# Shaping a minibinder against a four-helix bundle

The target is a four-helix bundle protein from Bacteroidota, and the sequence here may be just one domain of it.

Target sequence: MVWQKAIEFTKIILALTNEIKGHYRLLEQLEAAAASVPQNIAEGKGRVSTKEFIHFLYISRGSLYEAITVVLLLHNINLIDDNKLEELEGLGIEITKMLNSLISKERKKLLAD

The starting minibinder, 67 residues long: MSRFEFLLDIAEELLPWLKKHDHPAYEPFKEIVDYAKENPGEEGTEELLEENVIVEGFRRAEIEKNQ

Predicted starting complex, target first:
Amino acid sequence: MVWQKAIEFTKIILALTNEIKGHYRLLEQLEAAAASVPQNIAEGKGRVSTKEFIHFLYISRGSLYEAITVVLLLHNINLIDDNKLEELEGLGIEITKMLNSLISKERKKLLAD
Amino acid sequence: MSRFEFLLDIAEELLPWLKKHDHPAYEPFKEIVDYAKENPGEEGTEELLEENVIVEGFRRAEIEKNQ
Repeated sequence: MVWQKAIEFTKIILALTNEIKGHYRLLEQLEAAAASVPQNIAEGKGRVSTKEFIHFLYISRGSLYEAITVVLLLHNINLIDDNKLEELEGLGIEITKMLNSLISKERKKLLAD
Repeated sequence: MSRFEFLLDIAEELLPWLKKHDHPAYEPFKEIVDYAKENPGEEGTEELLEENVIVEGFRRAEIEKNQ
């Protein structure tokens, strides 16, 4: 389930930010973006309309992309190593594929009305 | 999905945002994104795309904080 993968990503981010000293505004931004990924999946799941569900899935994907952008910056300034970047990007790719698949499935429901 | 395709997806979400805000970085960033799409296997293109995704992603985050 994509929600479980989003939680895994968020847990890794929270562990990572707990180890980094300084850059506290940037790290708060990263934590918020990461937490928003599973939060928006859950929010969309709680809605009654397929259109609203799709909307929250897109918001979740945007939050993931924001988190990845900050991860890329952290790597660029040598605050995380190559292995951590690969781990987080790998999860990001997996979650994106799952979100895109779910969005496609839900969009087909709208077209079948 | 390759890492290169992932970076392109992120970049393509940033482009409409820059255009909506009429930001002068839109055209230079669009040129880089278009170049990357046309030259996916060229050495250095993934790194170029990544560097610009970082810059423009951070720019979006800064502007959104003030809105």

The site lies along the target's helices. Its Tyr65, Ile68, Leu72, Leu73 and Ile93 offer a largely nonpolar surface, accompanied by polar and charged residues such as Arg25, Gln29, Glu66 and Glu89. The binder approaches with helices 1 and 3.

All structures and binding effects here are computed rather than measured, so they may be mistaken. Each step mutates the binder, starting from the best design so far, and is judged against that design.

## The end of helix 3 and the middle of helix 1

Q: In helix 3, Ala61 only grazes target Gln29. What comes of mutating Ala61 to Val?

A: Predicted affinity increases, and Val61 is kept. It rests against target Gln29 and Glu66, so its two extra methyl groups probably fill space that alanine leaves empty.

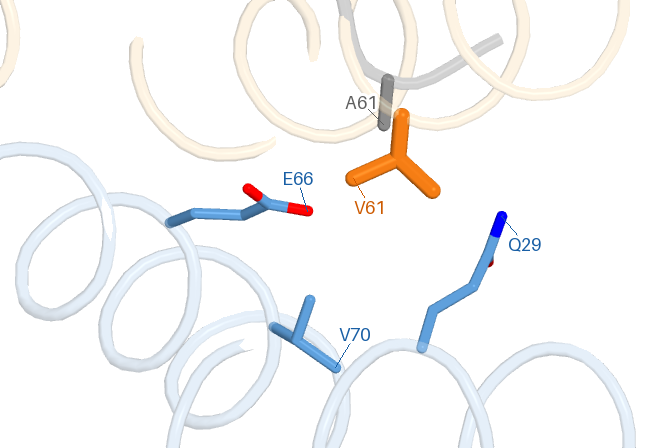
Ala61 to Val, with the old side chain gray, the new one orange, and target Gln29, Glu66 and Val70 blue. Throughout, dashed lines are the polar contacts of just the one model drawn; some don't hold up in repeat predictions, and the text doesn't count them.

Q: Ile10 in helix 1 lies against target Tyr65 and Ile68, while Arg60 in helix 3 brushes target Tyr65 and Glu66. What about Ile10 to Met with Arg60 to Met?

A: The calculation strongly disfavors the pair. Met10 keeps the same partners, Met60 makes no lasting contact, and binder Ile54 leaves target Asn76. Either mutation could be responsible.

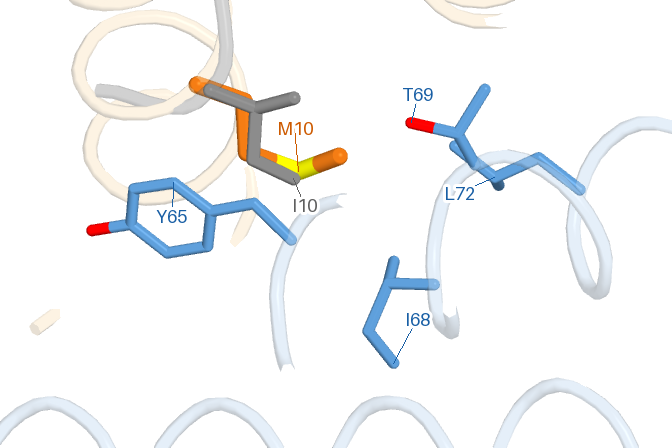
Ile10 to Met, beside target Tyr65, Ile68, Thr69 and Leu72.

Q: Near the end of helix 3, Glu64 sits close to target Glu66, and Lys65 touches target Arg25. How does Glu64 to Lys with Lys65 to Ala fare?

A: It is computed to be favorable, and both mutations carry forward. Lys64 forms a salt bridge with target Glu66, and Ala65 skims target Gln29. Removing two like-charge pairings probably helps, though their shares cannot be separated.

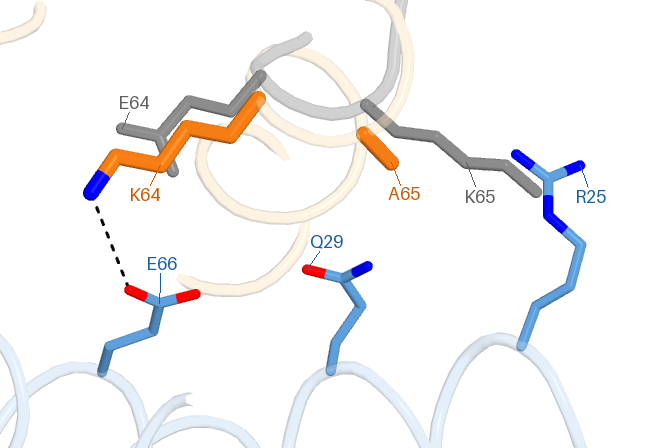
Glu64 to Lys and Lys65 to Ala, with target Arg25, Gln29 and Glu66.

Q: In helix 1, Asp9 leans on target Tyr65, and Ile10 on target Tyr65 and Ile68. What follows from Asp9 to Gly with Ile10 to Val?

A: Predicted affinity increases greatly, and both are kept. Gly9 hardly meets target Tyr65, while Val10 retains both partners and adds target Thr69. Binder Phe6 gains target Thr96, and binder Glu13 reaches target Gly62 and nears Glu66, although helix 3 loses contact with target Leu26 and Leu72. The smaller residues may together let helix 1 settle closer.

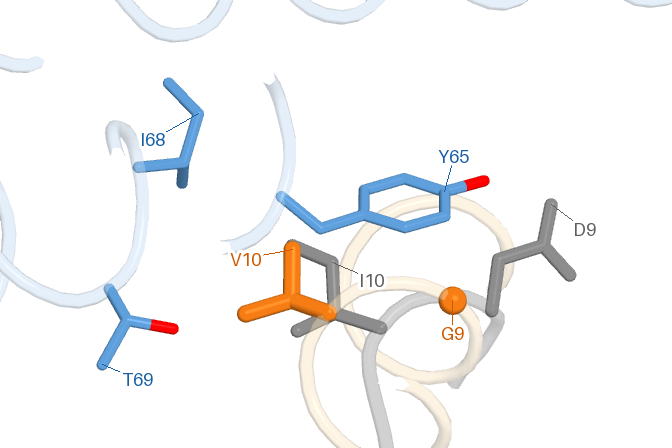
Asp9 to Gly and Ile10 to Val, with target Tyr65, Ile68 and Thr69.

## Around target Glu66 and Leu73

Q: Glu13 in helix 1 now touches target Gly62, Tyr65 and the similarly charged Glu66. What does Glu13 to Asp do?

A: The mutation is disfavored by the calculation. Asp13 touches only target Tyr65, and binder Val61 and Lys64 lose some packing. Since the charge is unchanged, glutamate's extra reach seems to matter.

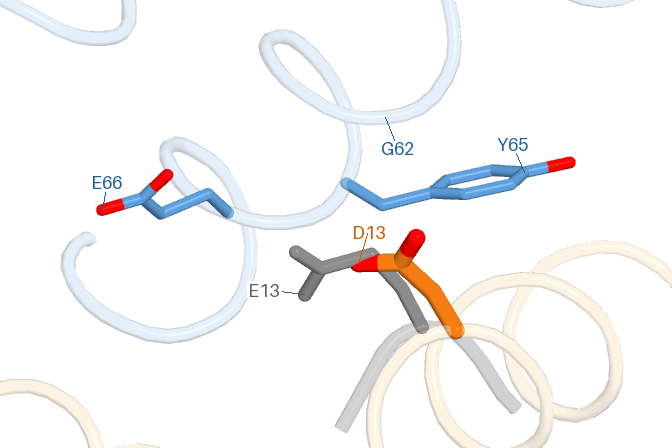
Glu13 to Asp, facing target Gly62, Tyr65 and Glu66.

Q: Ile54 in helix 3 contacts target Leu73 and Asn76. What is the effect of Ile54 to Val?

A: Predicted affinity is about the same, so Ile54 stays. Valine keeps both partners, suggesting that isoleucine's additional carbon contributes little.

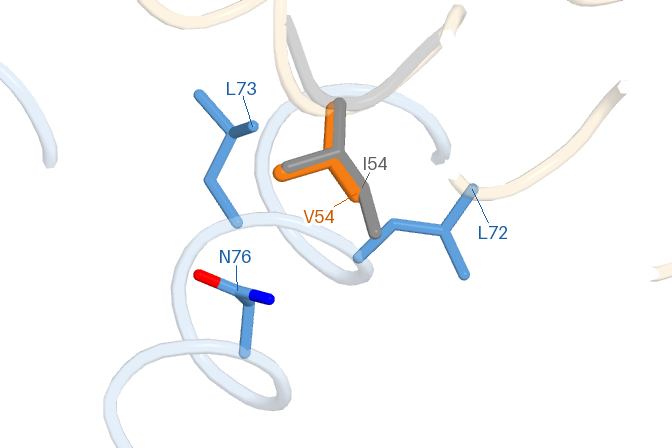
Ile54 to Val, near target Leu72, Leu73 and Asn76.

Q: Arg60 now rests against target Glu66. How does Arg60 to Met fare alone?

A: Predicted affinity decreases. Met60 only brushes target Gln29, Glu66 and Thr69, and binder Glu13 loses target Glu66. Arginine's positive charge may make it easier for those two glutamates to sit together.

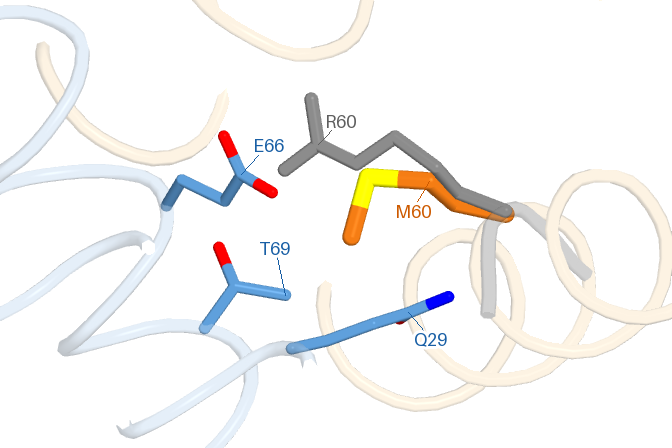
Arg60 to Met, with target Gln29, Glu66 and Thr69.

Q: Val53 in helix 3 lightly touches target Thr69 and Leu72. What if Val53 to Ile accompanies Arg60 to Met, beside target Glu66?

A: The combination is computed to be unfavorable. Ile53 remains at the margin, though binder Leu14 gains target Thr69. Met60 does lie against target Glu66, yet binder Glu13 again loses that partner, so nonpolar contact apparently cannot replace arginine's charge.

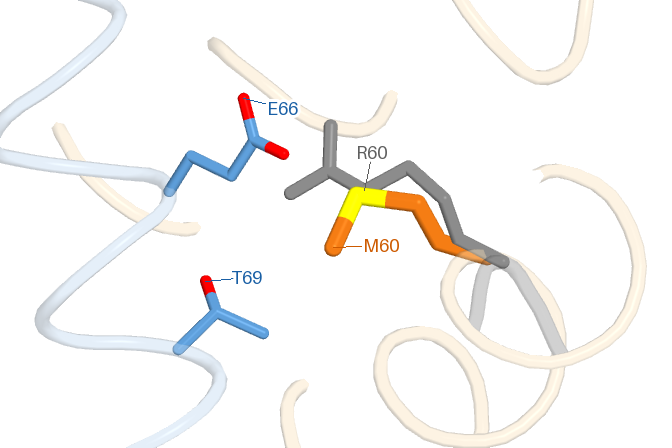
Arg60 to Met, beside target Glu66 and Thr69.

Q: Phe58 in helix 3 sits on target Leu73, and Arg60 on target Glu66. What happens with Phe58 to Glu plus Arg60 to Met?

A: Predicted affinity decreases sharply. Glu58 still meets target Leu73, and Met60 meets target Glu66 and Thr69. The loss exceeds that from Met60 alone, plausibly because a carboxylate gives up water to sit against leucine and gains little in return.

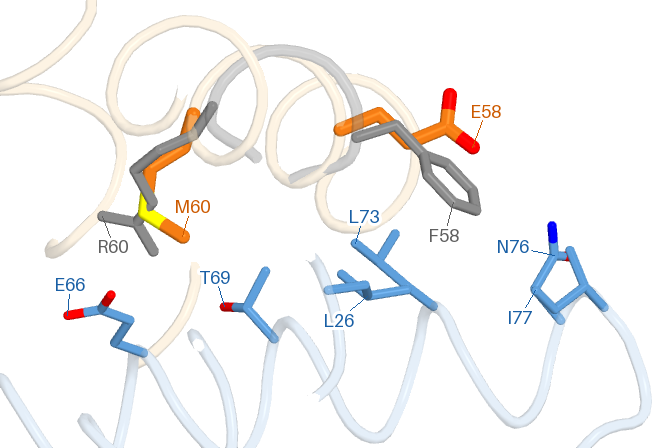
Phe58 to Glu and Arg60 to Met, with target Leu26, Glu66, Thr69 and Leu73.

Q: Val10 touches target Tyr65, Ile68 and Thr69, while Lys64 touches target Gln29 and pairs with Glu66. What about Val10 to Ile with Lys64 to Met?

A: This is strongly disfavored by the calculation. Ile10 misses target Thr69, Met64 has no stable partner, and binder Glu13 leaves target Gly62 and Glu66. Added bulk and the lost salt bridge may both contribute.

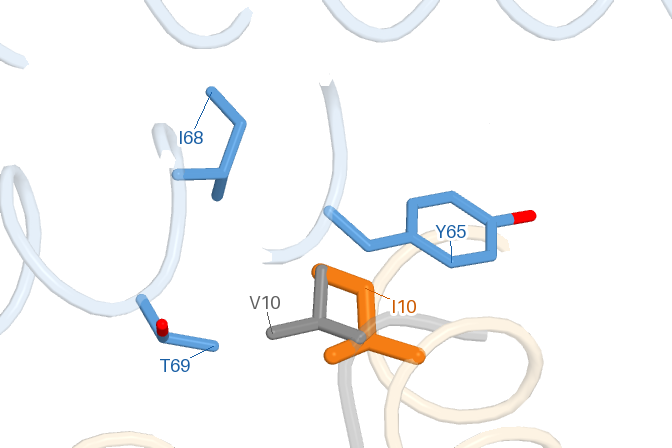
Val10 to Ile, against target Tyr65, Ile68 and Thr69.

## Helix 2 and the middle of helix 3

Q: Val33 in helix 2 has no regular target contact, whereas Ile54 meets target Leu73 and Asn76. What results from Val33 to Ile with Ile54 to Val?

A: The pair is computed to be roughly neutral and is not adopted. Ile33 stays off the interface, Val54 adds target Leu72, and binder Val53 settles on target Thr69. Extra contacts need not raise predicted affinity.

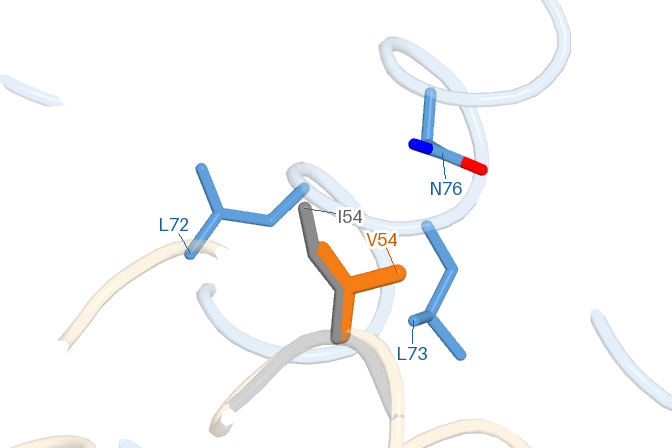
Ile54 to Val, alongside target Leu72, Leu73 and Asn76.

Q: And Val33 to Ile by itself, away from the target?

A: Predicted affinity hardly moves, and Val33 remains. Binder Val53 again gains target Thr69, but Ile33 finds no target partner, which may explain the indifference.

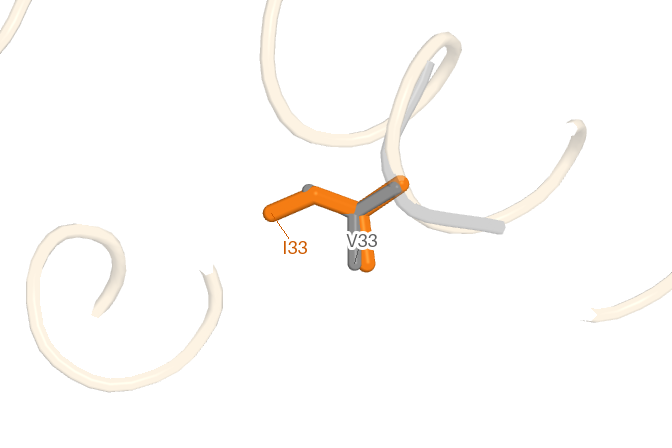
Val33 to Ile, with no target residue near enough to draw.

Q: What about combining Ile54 to Val, at target Leu73 and Asn76, with Arg60 to Met, at target Glu66?

A: The calculation disfavors it. Val54 adds target Leu72, and Met60 touches target Glu66, which binder Glu13 loses. Given the single mutations, replacing arginine is the likely cost.

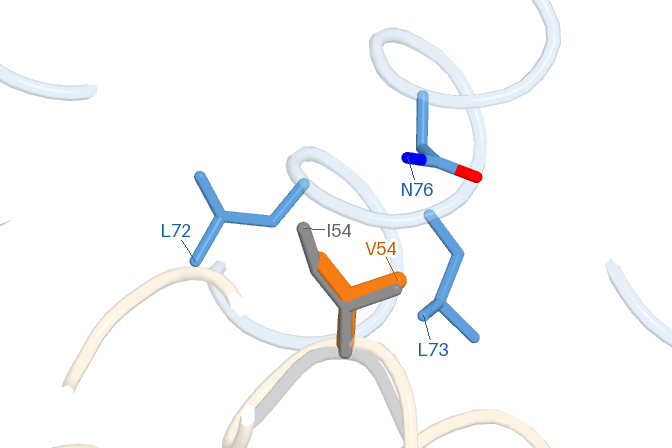
Ile54 to Val, shown with target Leu72, Leu73 and Asn76.

## Along helices 1 and 3

Q: Arg3 in helix 1 forms a salt bridge with target Glu89, and Gly57 in helix 3 grazes target Thr69 and Leu73. How does Arg3 to Lys with Gly57 to Leu fare?

A: It is computed to be highly unfavorable. The binder cannot be placed reliably, so no contacts explain the result. Lysine might pair less well, or leucine might crowd the interface.

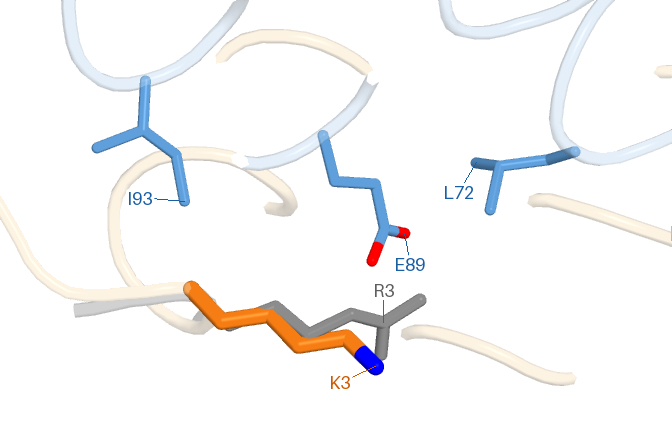
Arg3 to Lys, with target Leu72, Glu89 and Ile93.

Q: Val10 lies on target Tyr65, Ile68 and Thr69. Val61 nestles against target Arg25, Leu26 and Gln29, with a backbone hydrogen bond to the last. What follows from Val10 to Phe with Val61 to Tyr?

A: Predicted affinity decreases greatly. Phe10 loses target Ile68, Tyr61 retains only target Gln29, and binder Glu13 leaves target Gly62 and Glu66. One or both rings are probably too large for a close fit.

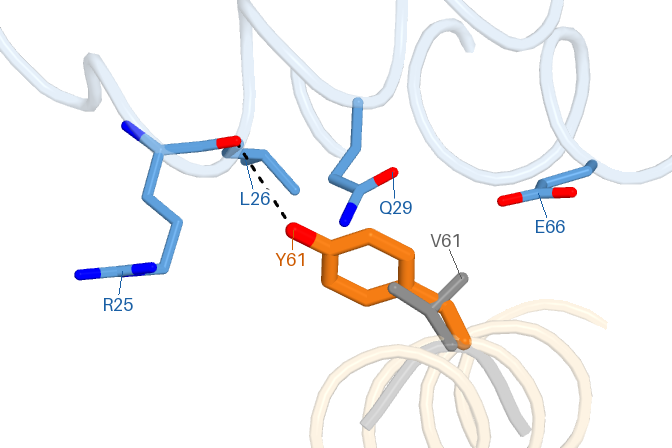
Val61 to Tyr near target Arg25, Leu26, Gln29 and Glu66, with the old binder laid onto the new pose.

Q: Glu50 in helix 3 touches target Leu72, and Ile54 touches target Leu73 and Asn76. What does Glu50 to Val with Ile54 to Val do?

A: The calculation shows no clear preference, and neither is kept. Val50 only skims target Leu72, while Val54 gains it. Binder Val53 and Phe58 pick up target Thr69 and Leu26 respectively, so small gains and losses may cancel.

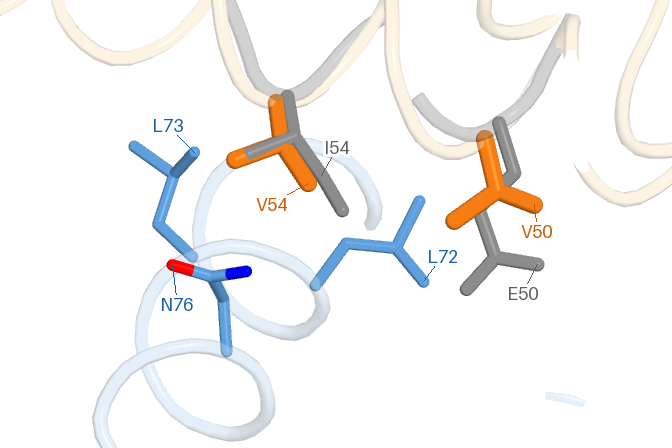
Glu50 to Val and Ile54 to Val, with target Leu72, Leu73 and Asn76.

Q: Val61 contacts target Arg25, Leu26 and Gln29, and its neighbor Glu62 forms a salt bridge with that arginine. What about Val61 to Asn with Glu62 to Gln?

A: Predicted affinity decreases. Asn61 touches target Leu26 and hydrogen-bonds to target Gln29, but Gln62 has no lasting contact. That hydrogen bond apparently cannot offset the lost packing and charge pairing together.

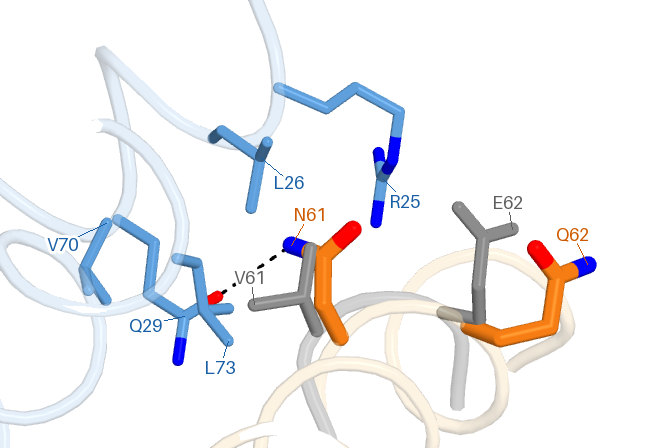
Val61 to Asn and Glu62 to Gln, near target Arg25, Leu26 and Gln29.

Q: Arg3 pairs with target Glu89, and Glu13 lies on target Gly62, Tyr65 and Glu66. What comes of Arg3 to Pro with Glu13 to Lys?

A: The calculation strongly disfavors them and yields no dependable binding arrangement. Proline cannot form the salt bridge, a plausible cost, but lysine's part is unknown.

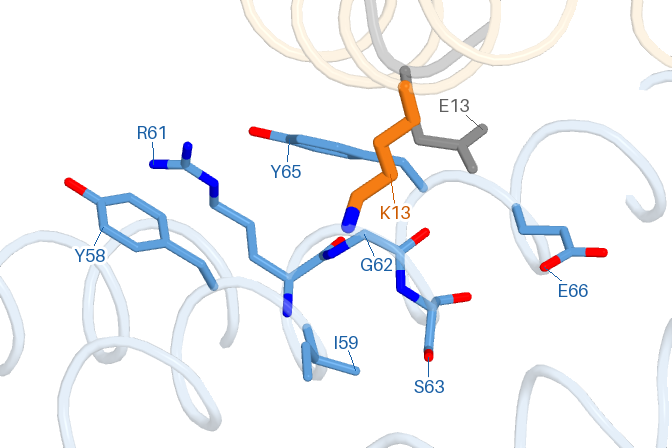
Glu13 to Lys near target Arg61, Gly62, Tyr65 and Glu66, with the variant laid onto the earlier design's pose.

Q: What happens when the only mutation is Arg3 to Asn, opposite target Glu89?

A: Predicted affinity decreases steeply, and the binder's placement becomes uncertain. Asparagine is short and neutral, which suggests that arginine's long, charged side chain anchors this end of helix 1.

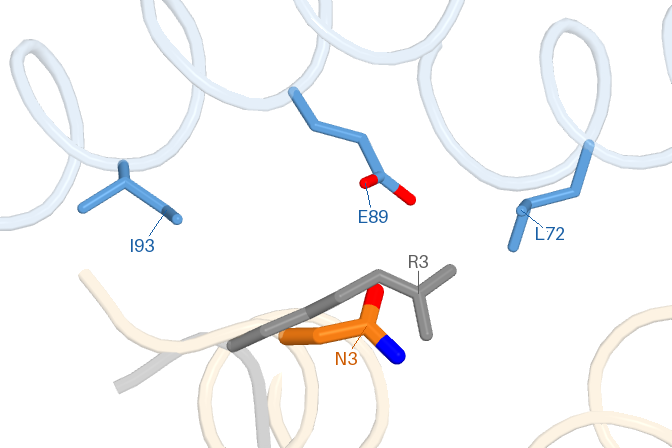
Arg3 to Asn near target Leu72, Glu89 and Ile93, with the variant laid onto the earlier design's pose.

## The whole interface

The best design overall carries Asp9 to Gly, Ile10 to Val, Ala61 to Val, Glu64 to Lys and Lys65 to Ala. It is strongly favored over the start by the calculation, and its interface is predicted with confidence.

Final sequence: MSRFEFLLGVAEELLPWLKKHDHPAYEPFKEIVDYAKENPGEEGTEELLEENVIVEGFRRVEIKANQ

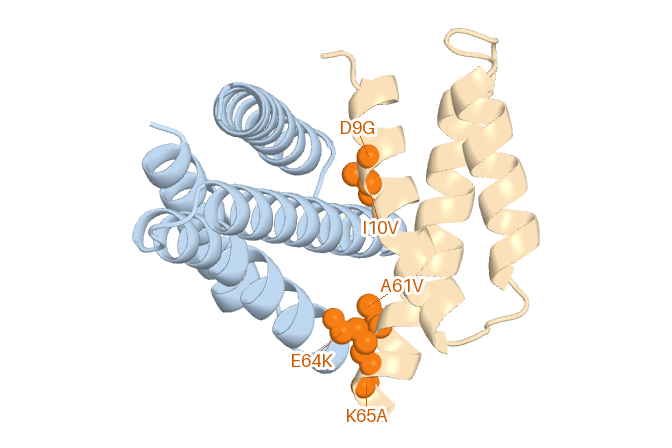
The final complex, with the target pale blue, the binder pale orange, and side chains that differ from the start as orange spheres.

On binder helix 1, the predictions favor Arg3 paired with target Glu89, the small Gly9 and Val10 together by target Tyr65, and the reach of Glu13. Binder Met1 and Phe6 cover the patch around target Ile93, although neither is tested.

On helix 3, they favor nonpolar residues against target Leu73: Phe58, and either isoleucine or valine at 54. Compact Val61 suits the space by target Leu26 and Gln29, and positive Arg60 and Lys64 suit target Glu66. Binder Glu62 and Ala65 meet target Arg25 without repelling it. The evidence for binder positions 9, 10, 58, 62, 64 and 65 comes only from paired mutations.

The predictions argue against losing Arg3, shortening Glu13, making Arg60 nonpolar, putting charge against target Leu73, or placing aromatic rings at binder positions 10 and 61 together.